The target is chorismate mutase from Paracoccus, an enzyme that converts chorismate to prephenate. The site considered here is a short loop and the helical surfaces on either side, and the binder is a 94-residue miniprotein that faces it with two helices.

Target sequence: MTEIDDIPDMPALRAEIDALDAELIALLARRRALIDRAARIKKAAELPARIGWRVEQVVANARRHAAEQGLDPELIEAIWRQLVEAAIAQEDRHLKGDEE

Starting binder: SGNLTPEERERIRARVRRIIAAYGQELKMMVEFFNRMHRELMRELRRALEEGASEEEIEEIRRAIRRLIRMHERFKRELAEDYARALRRALRQQ

Here is the predicted structure of the unmutated complex.
């Protein structure tokens, strides 16, 4: 873990941000894999991709985590609603099959 | 249909029991979530009243509470409809 105060210049800072962004994308890929598993479970249970109260619970959890970390909960909610909509679309494609 | 074997009838019965149990578990979790959210908004309302917040600010909190209640009612109906469809599909495999 690099100490932020030890970063000497903008090229070094940009490298740190770029590396962190790659790690964030890797975590989102893991999230995507979990959504694939959720789709299979929902298909076996004959449930739809969108479970409305769970959407609201996920968003509320994300807001709480954001507040705990000193991040803007409204910003994080906006991001997470987009992630949730993408996940639902992913699940829909999985549940109904991509015929094309 | 009366053409099912005893094993087929038991498989359908077991599937029906699992669907009903899953519905009950999910409904319980939903109710707990909305009750927690309601308590959080009620605490926010109480604090705003104690601190003498503006009428507009208090009304915003009250609107959020009303929206939460309507949302909970809608999702209870949607959840029941989702599981009713799953149950009908399980019974249709007769």
């Amino acid at each position: 873990m690099t100490e932020i105060d030890d970063i000497p210049d903008m090229p070094a800072l940009r490298a740190e941000i770029d590396a962190l962004d790659a790690e964030l994308i890797a975590l989102l890929a893991r999230r995507r894999a979990l959504i694939d598993r959720a789709a299979r479970i929902k298909k076996a249970a004959e449930l739809p991709a969108r479970i409305g109260w769970r959407v609201e619970q996920v968003v509320a959890n994300a807001r709480r985590h954001a507040a705990e970390q000193g991040l803007d909960p409204e910003l994080i909610e906006a991001i997470w609603r987009q992630l949730v909509e993408a996940a639902i679309a992913q699940e829909d494609r999985h549940l109904k099959g991509d015929e094309e | 249909s009366g053409n099912l074997t005893p094993e087929e009838r038991e498989r359908i019965r077991a599937r029906v029991r699992r669907i009903i149990a899953a519905y009950g578990q999910e409904l319980k979790m939903m109710v707990e979530f909305f009750n927690r959210m309601h308590r959080e908004l009620m605490r926010e309302l109480r604090r705003a009243l104690e601190e003498g917040a503006s009428e507009e600010e208090i009304e915003e909190i009250r609107r959020a509470i009303r929206r939460l209640i309507r949302m909970h009612e809608r999702f209870k109906r949607e959840l029941a409809e989702d599981y009713a469809r799953a149950l009908r599909r399980a019974l249709r495999q007769q």

On the target, the loop carries E46, L47, P48 and I51, and the following helix presents G52, W53, E56, Q57, A60 and R64. All structures and effects on binding are computed predictions, not measurements. Each step mutates the parent sequence, meaning the best design so far, and is compared with it.

## Step 1: F75H and D82N

The F75H/D82N variant should bind more tightly than the starting design, according to the prediction. On binder helix 2, H75 keeps the phenylalanine's contacts with target G52 and W53 but loses E56, while N82 rests on target P48 as the aspartate did. Binder M37 also gains contact with target A60. Removing a charge beside the nonpolar proline may help, though the two mutations are not separated here. Both enter the parent sequence.

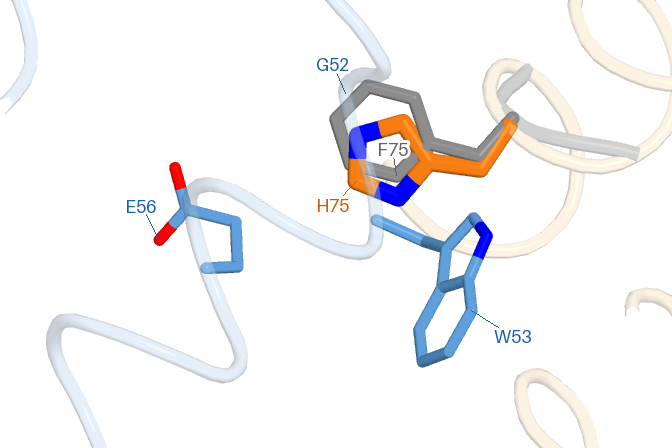
F75H beside target G52, W53 and E56, with the old side chain gray, the new one orange and target residues blue. Here and below, any dashes link polar atoms that lie close in one sampled model; only those that persist from model to model count as bonds in the text.

## Step 2: F33I and L79M

Modelled against the target, F33I/L79M shows a large loss in affinity. F33, on binder helix 1, spans target W53, E56, Q57 and A60, whereas isoleucine reaches only W53 and Q57. Binder M37 also leaves A60. M79 sits more firmly against W53 than leucine did, but that apparently cannot replace the broad ring. The parent sequence stays.

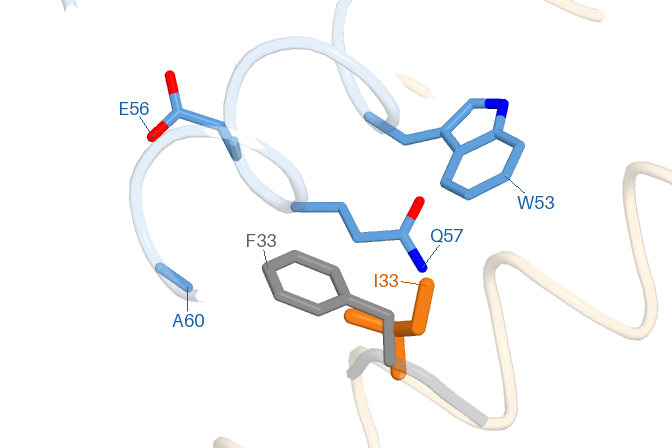
F33I with target W53, E56, Q57 and A60.

## Step 3: E26D and H75Q

Here is what E26D and H75Q do to this binder: they sharply lower predicted affinity. The shorter D26 still touches target W53 but loses its hydrogen bond, and binder F33 slips off that ring. Q75 keeps the histidine's contacts, and binder E78 gains a hydrogen bond to the target G52 backbone. The disturbance around W53 is the likely cost, and neither mutation is kept.

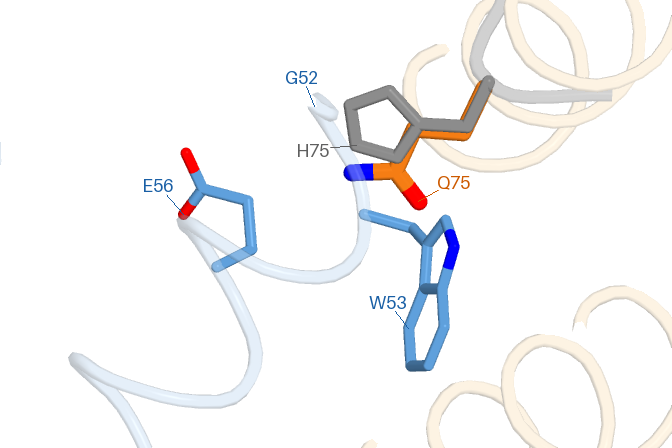
H75Q with target G52, W53 and E56.

## Step 4: M29I and H75M

M29I and H75M, both within the binding region, are together predicted to disfavor binding. I29 still meets target W53, and M75 covers target G52 and W53 while adding E56. The contacts do not explain this loss. The pair is dropped.

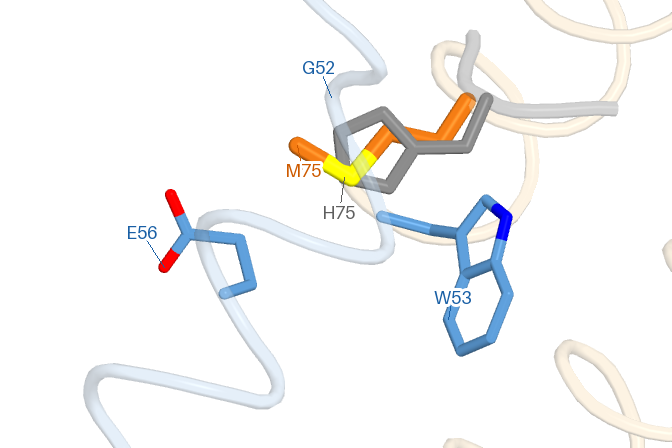
H75M with target G52, W53 and E56.

## Step 5: E26F and A86S

E26F with A86S seems to hurt modelled binding badly. F26 spreads over target L47, I51 and W53, and S86 hydrogen-bonds to the target E46 backbone. But phenylalanine cannot replace the glutamate's hydrogen bond to W53, and binder F33 and Y83 lose target W53 and L47, respectively. The extra nonpolar contact looks like a poor exchange, and the parent sequence stands.

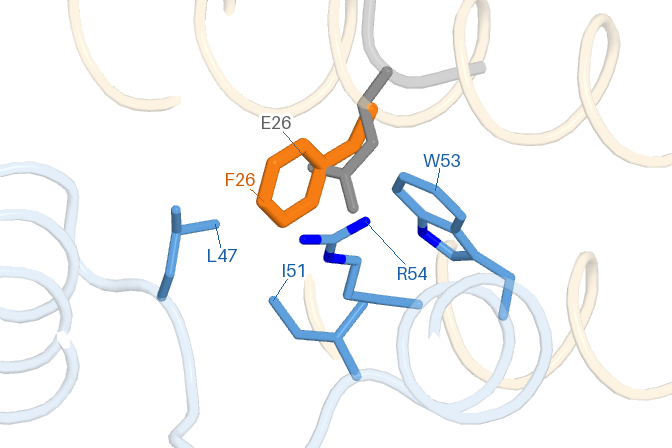
E26F with target L47, I51, W53 and R54.

## Step 6: R36Y and R89P

The R36Y/R89P variant is expected to bind about as well as the parent sequence. Y36 removes a positive charge near target R64, while P89 gives up most of the arginine's contact with target E46. These effects may cancel, or both may be small. Neither mutation is adopted.

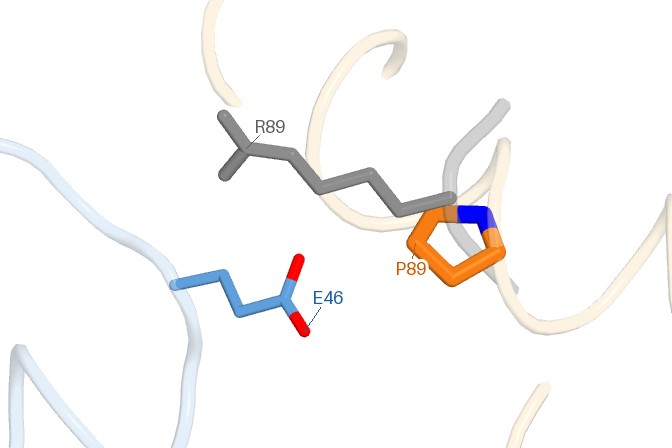
R89P with target E46.

## Step 7: S1G and R63E

For S1G/R63E, the calculation gives essentially no change in affinity. Binder position 1 is in the terminal loop and position 63 is on helix 2, and neither holds a steady target contact before or after. The parent sequence is retained.

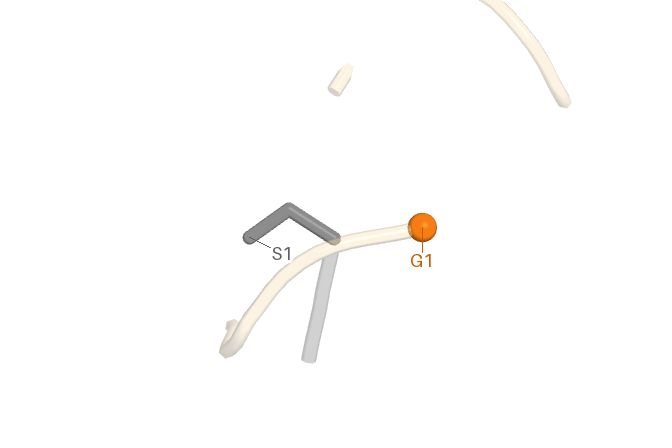
S1G, with no target residue close enough to draw.

## Step 8: E78M and A86S

What E78M and A86S do is lower predicted affinity, by a lot. Binder E78 only grazes target G52, and methionine loses even that, while S86 adds hydrogen bonds to the backbone of target A45 and E46. These contacts hardly account for the drop. Both variants containing A86S fare badly, but it is never tested alone. Neither mutation goes forward.

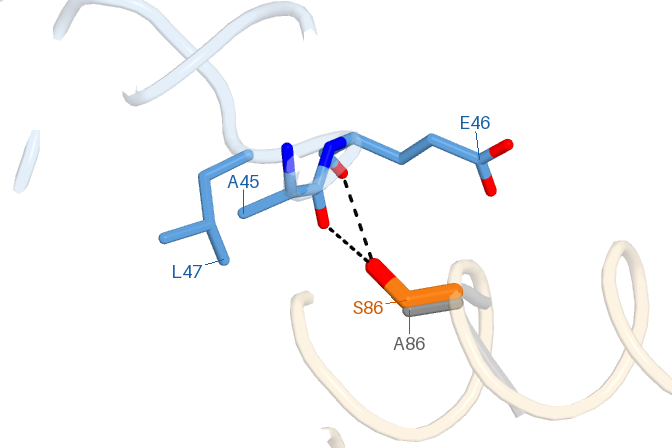
A86S with target A45, E46 and L47.

## Step 9: F33Y and E78G

F33Y and E78G together disfavor binding in the prediction. Y33 keeps target W53 and Q57 but loses E56 and A60, as isoleucine did, and G78 makes no steady contact. Binder helix 1 gains packing against target E46 and L47, while M37 leaves target A60. The added hydroxyl may fit poorly, or glycine may weaken helix 2. The parent sequence stays.

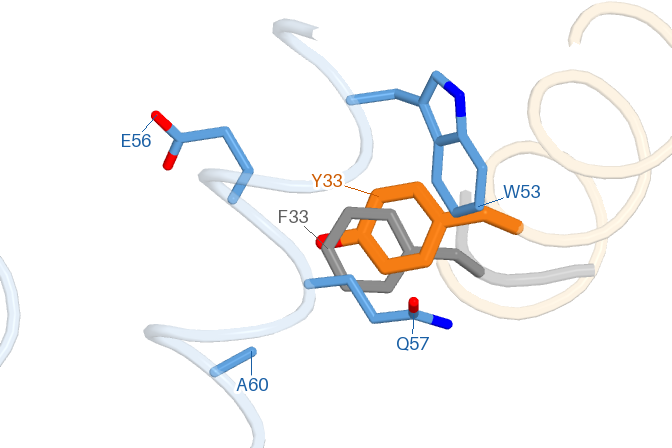
F33Y with target W53, E56, Q57 and A60.

## Step 10: G2E and H75F

G2E with H75F seems neutral for computed binding. Binder position 2 stays clear of the target, and the restored F75 adds target E56 to G52 and W53. Since undoing F75H costs little, D82N becomes the likelier source of the gain in step 1. The parent sequence keeps G2 and H75.

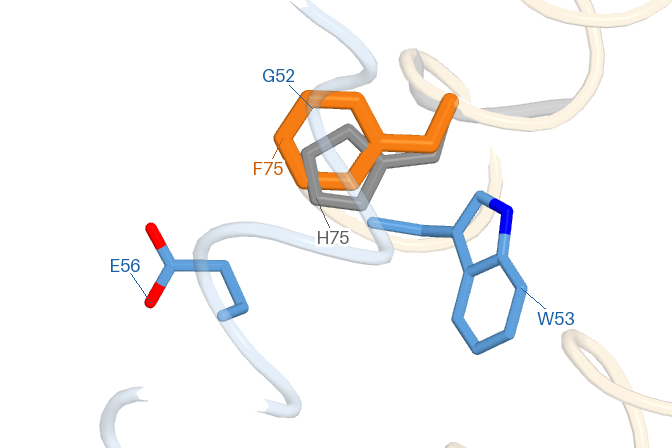
H75F with target G52, W53 and E56.

## Step 11: E26L and M30S

The E26L/M30S variant is predicted to bind less tightly than the parent sequence. L26 turns to target L47 and I51, giving up W53 and its hydrogen bond, although the small S30 still touches W53. Binder I19 and Y23 engage the target loop, while F33 and M37 lose target A60. Again, loop contacts seem not to make up for losses along the target helix, and the pair is discarded.

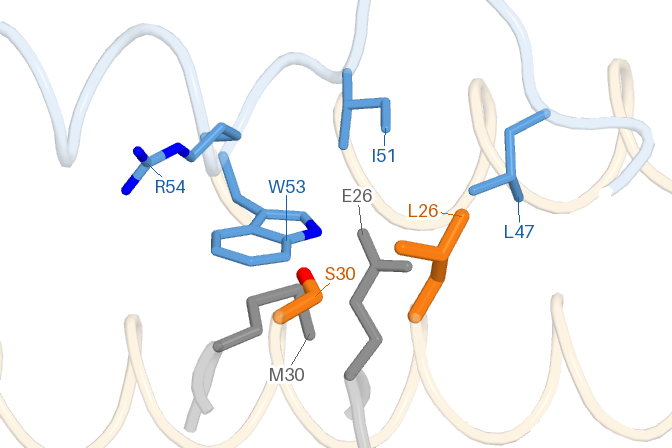
E26L and M30S with target L47, I51, W53 and R54.

## Step 12: E26R and M29Q

Modelled against the target, E26R/M29Q gives a large loss in affinity. Both original side chains lie against target W53, but the variant cannot be placed reliably, so its contacts are unknown. Arginine cannot accept a hydrogen bond from the indole as glutamate can, which may contribute. The parent sequence stands.

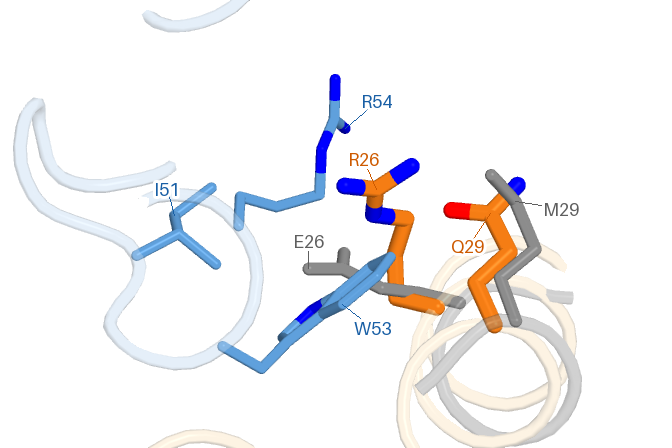
E26R and M29Q laid onto the earlier design's pose, with target I51, W53 and R54.

## Step 13: E26L and F33M

The effect of E26L and F33M on this binder is a steep fall in predicted affinity. The pose shifts, with L26 touching target L47, I51 and W53 but making no hydrogen bond. M33 loses target E56 and A60, like the other replacements for F33. Both changes plausibly contribute, and neither is kept.

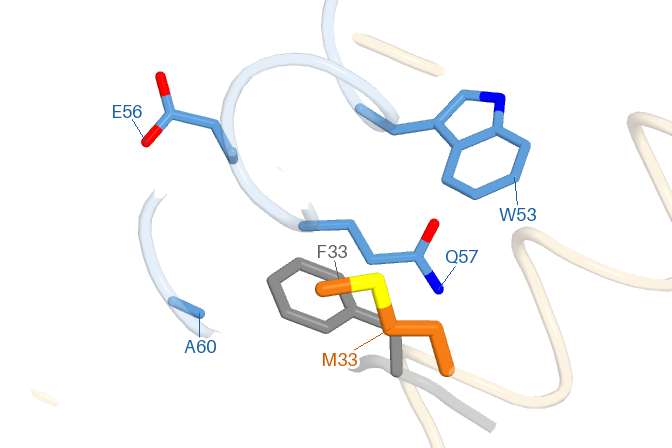
F33M with target W53, E56, Q57 and A60.

## Step 14: I20T and M37E

I20T and M37E, both on binder helix 1, are together predicted to favor binding. E37 trades the methionine's contact with target A60 for a salt bridge to target R64. Binder R15, I19 and Y23 gain contacts with target E46, while binder E26, Y83 and R89 lose some packing. The new charge pair is the natural explanation, since position 20 has no steady target contact, though T20 could act indirectly. Both mutations join the parent sequence.

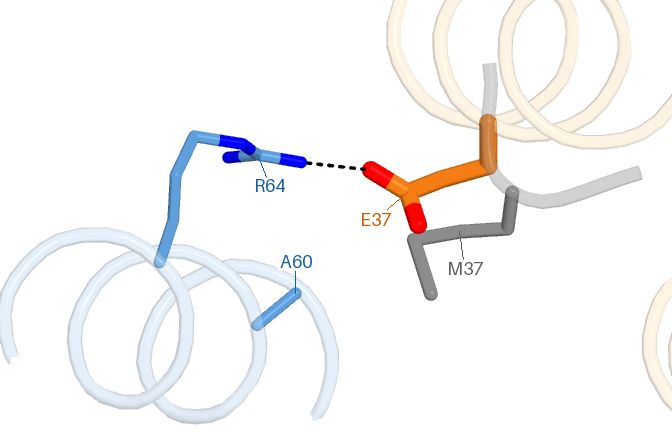
M37E with target A60 and R64.

## Step 15: R15T and M71F

R15T with M71F seems to hurt modelled binding. T15 loses the arginine's packing and salt bridge with target E46, and F71 loses the methionine's contact with target E56. New contacts from binder R18 and A86 apparently do not compensate. Either loss could be responsible, and the pair is dropped.

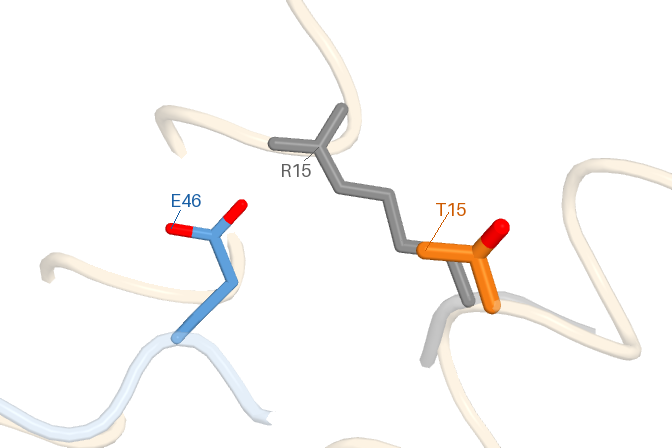
R15T with target E46.

## Step 16: M30H and Q93G

The M30H/Q93G variant is expected to bind about as well as the parent sequence. H30 lies against target W53 as methionine did, suggesting some latitude here, and position 93 in the binder's tail stays off the target. Neither mutation is adopted.

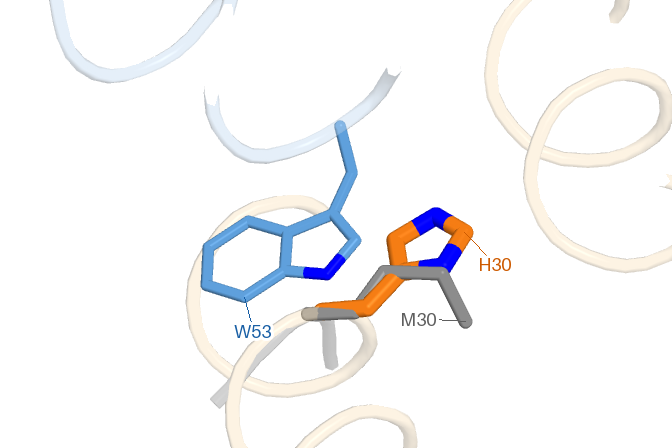
M30H with target W53.

## Step 17: R15K and H75Y

For R15K/H75Y, the calculation shows no appreciable change in affinity. K15 preserves the packing and salt bridge with target E46. Y75 covers target G52, W53 and E56, as H75 does in the current parent sequence. Keeping the charge and the ring appears sufficient, and the parent sequence is unchanged.

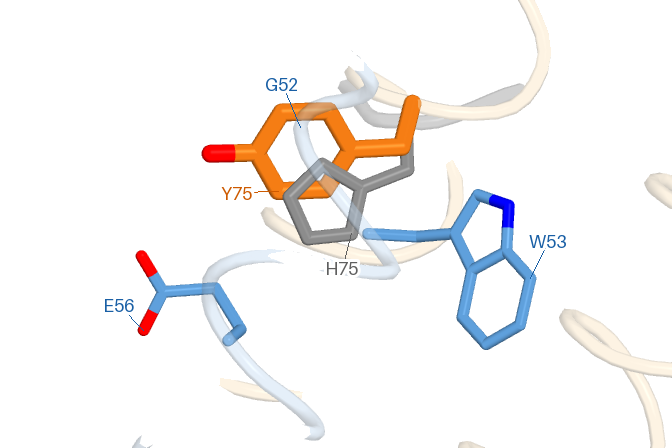
H75Y with target G52, W53 and E56.

## What the target wants

The best design carries I20T, M37E, F75H and D82N. It is predicted to bind far better than the start, with a confidently modelled interface.

Final binder: SGNLTPEERERIRARVRRITAAYGQELKMMVEFFNREHRELMRELRRALEEGASEEEIEEIRRAIRRLIRMHERHKRELAENYARALRRALRQQ

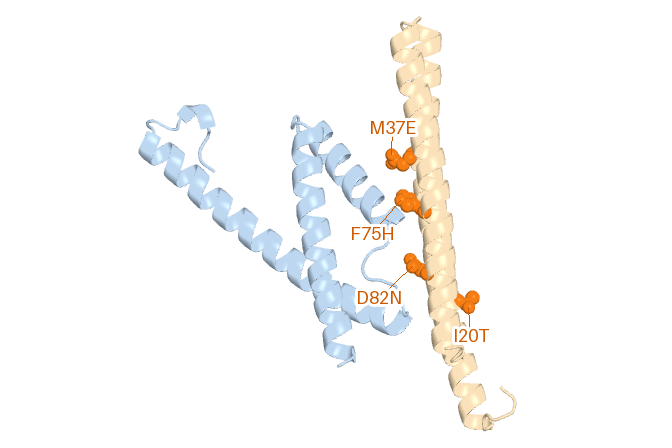
The final complex, with the target pale blue, the binder pale orange and side chains that differ from the start as orange spheres.

The predictions favor a binder that surrounds target W53, using positions 26, 29, 30, 33 and 75. Glutamate at 26 supplies a hydrogen bond to that tryptophan, and phenylalanine at 33 reaches from it along the helix to target A60. Every variant replacing either fares worse, although each carries a second mutation. The same caveat applies to keeping methionine at 29. Position 30 accepts methionine or histidine, and 75 accepts the rings of histidine, phenylalanine or tyrosine.

Around this core, the predictions favor complementary charges: arginine or lysine at binder 15 for target E46, and glutamate at 37 for target R64. They also lean toward neutral asparagine at 82 against target P48, and methionine at 71 against target E56. They argue against shortening E26, reversing its charge or making it nonpolar, and they give reason for caution with serine at 86. Extra contacts on the target loop bring no predicted benefit in variants that give up the hydrogen bond to W53 or the reach of binder F33.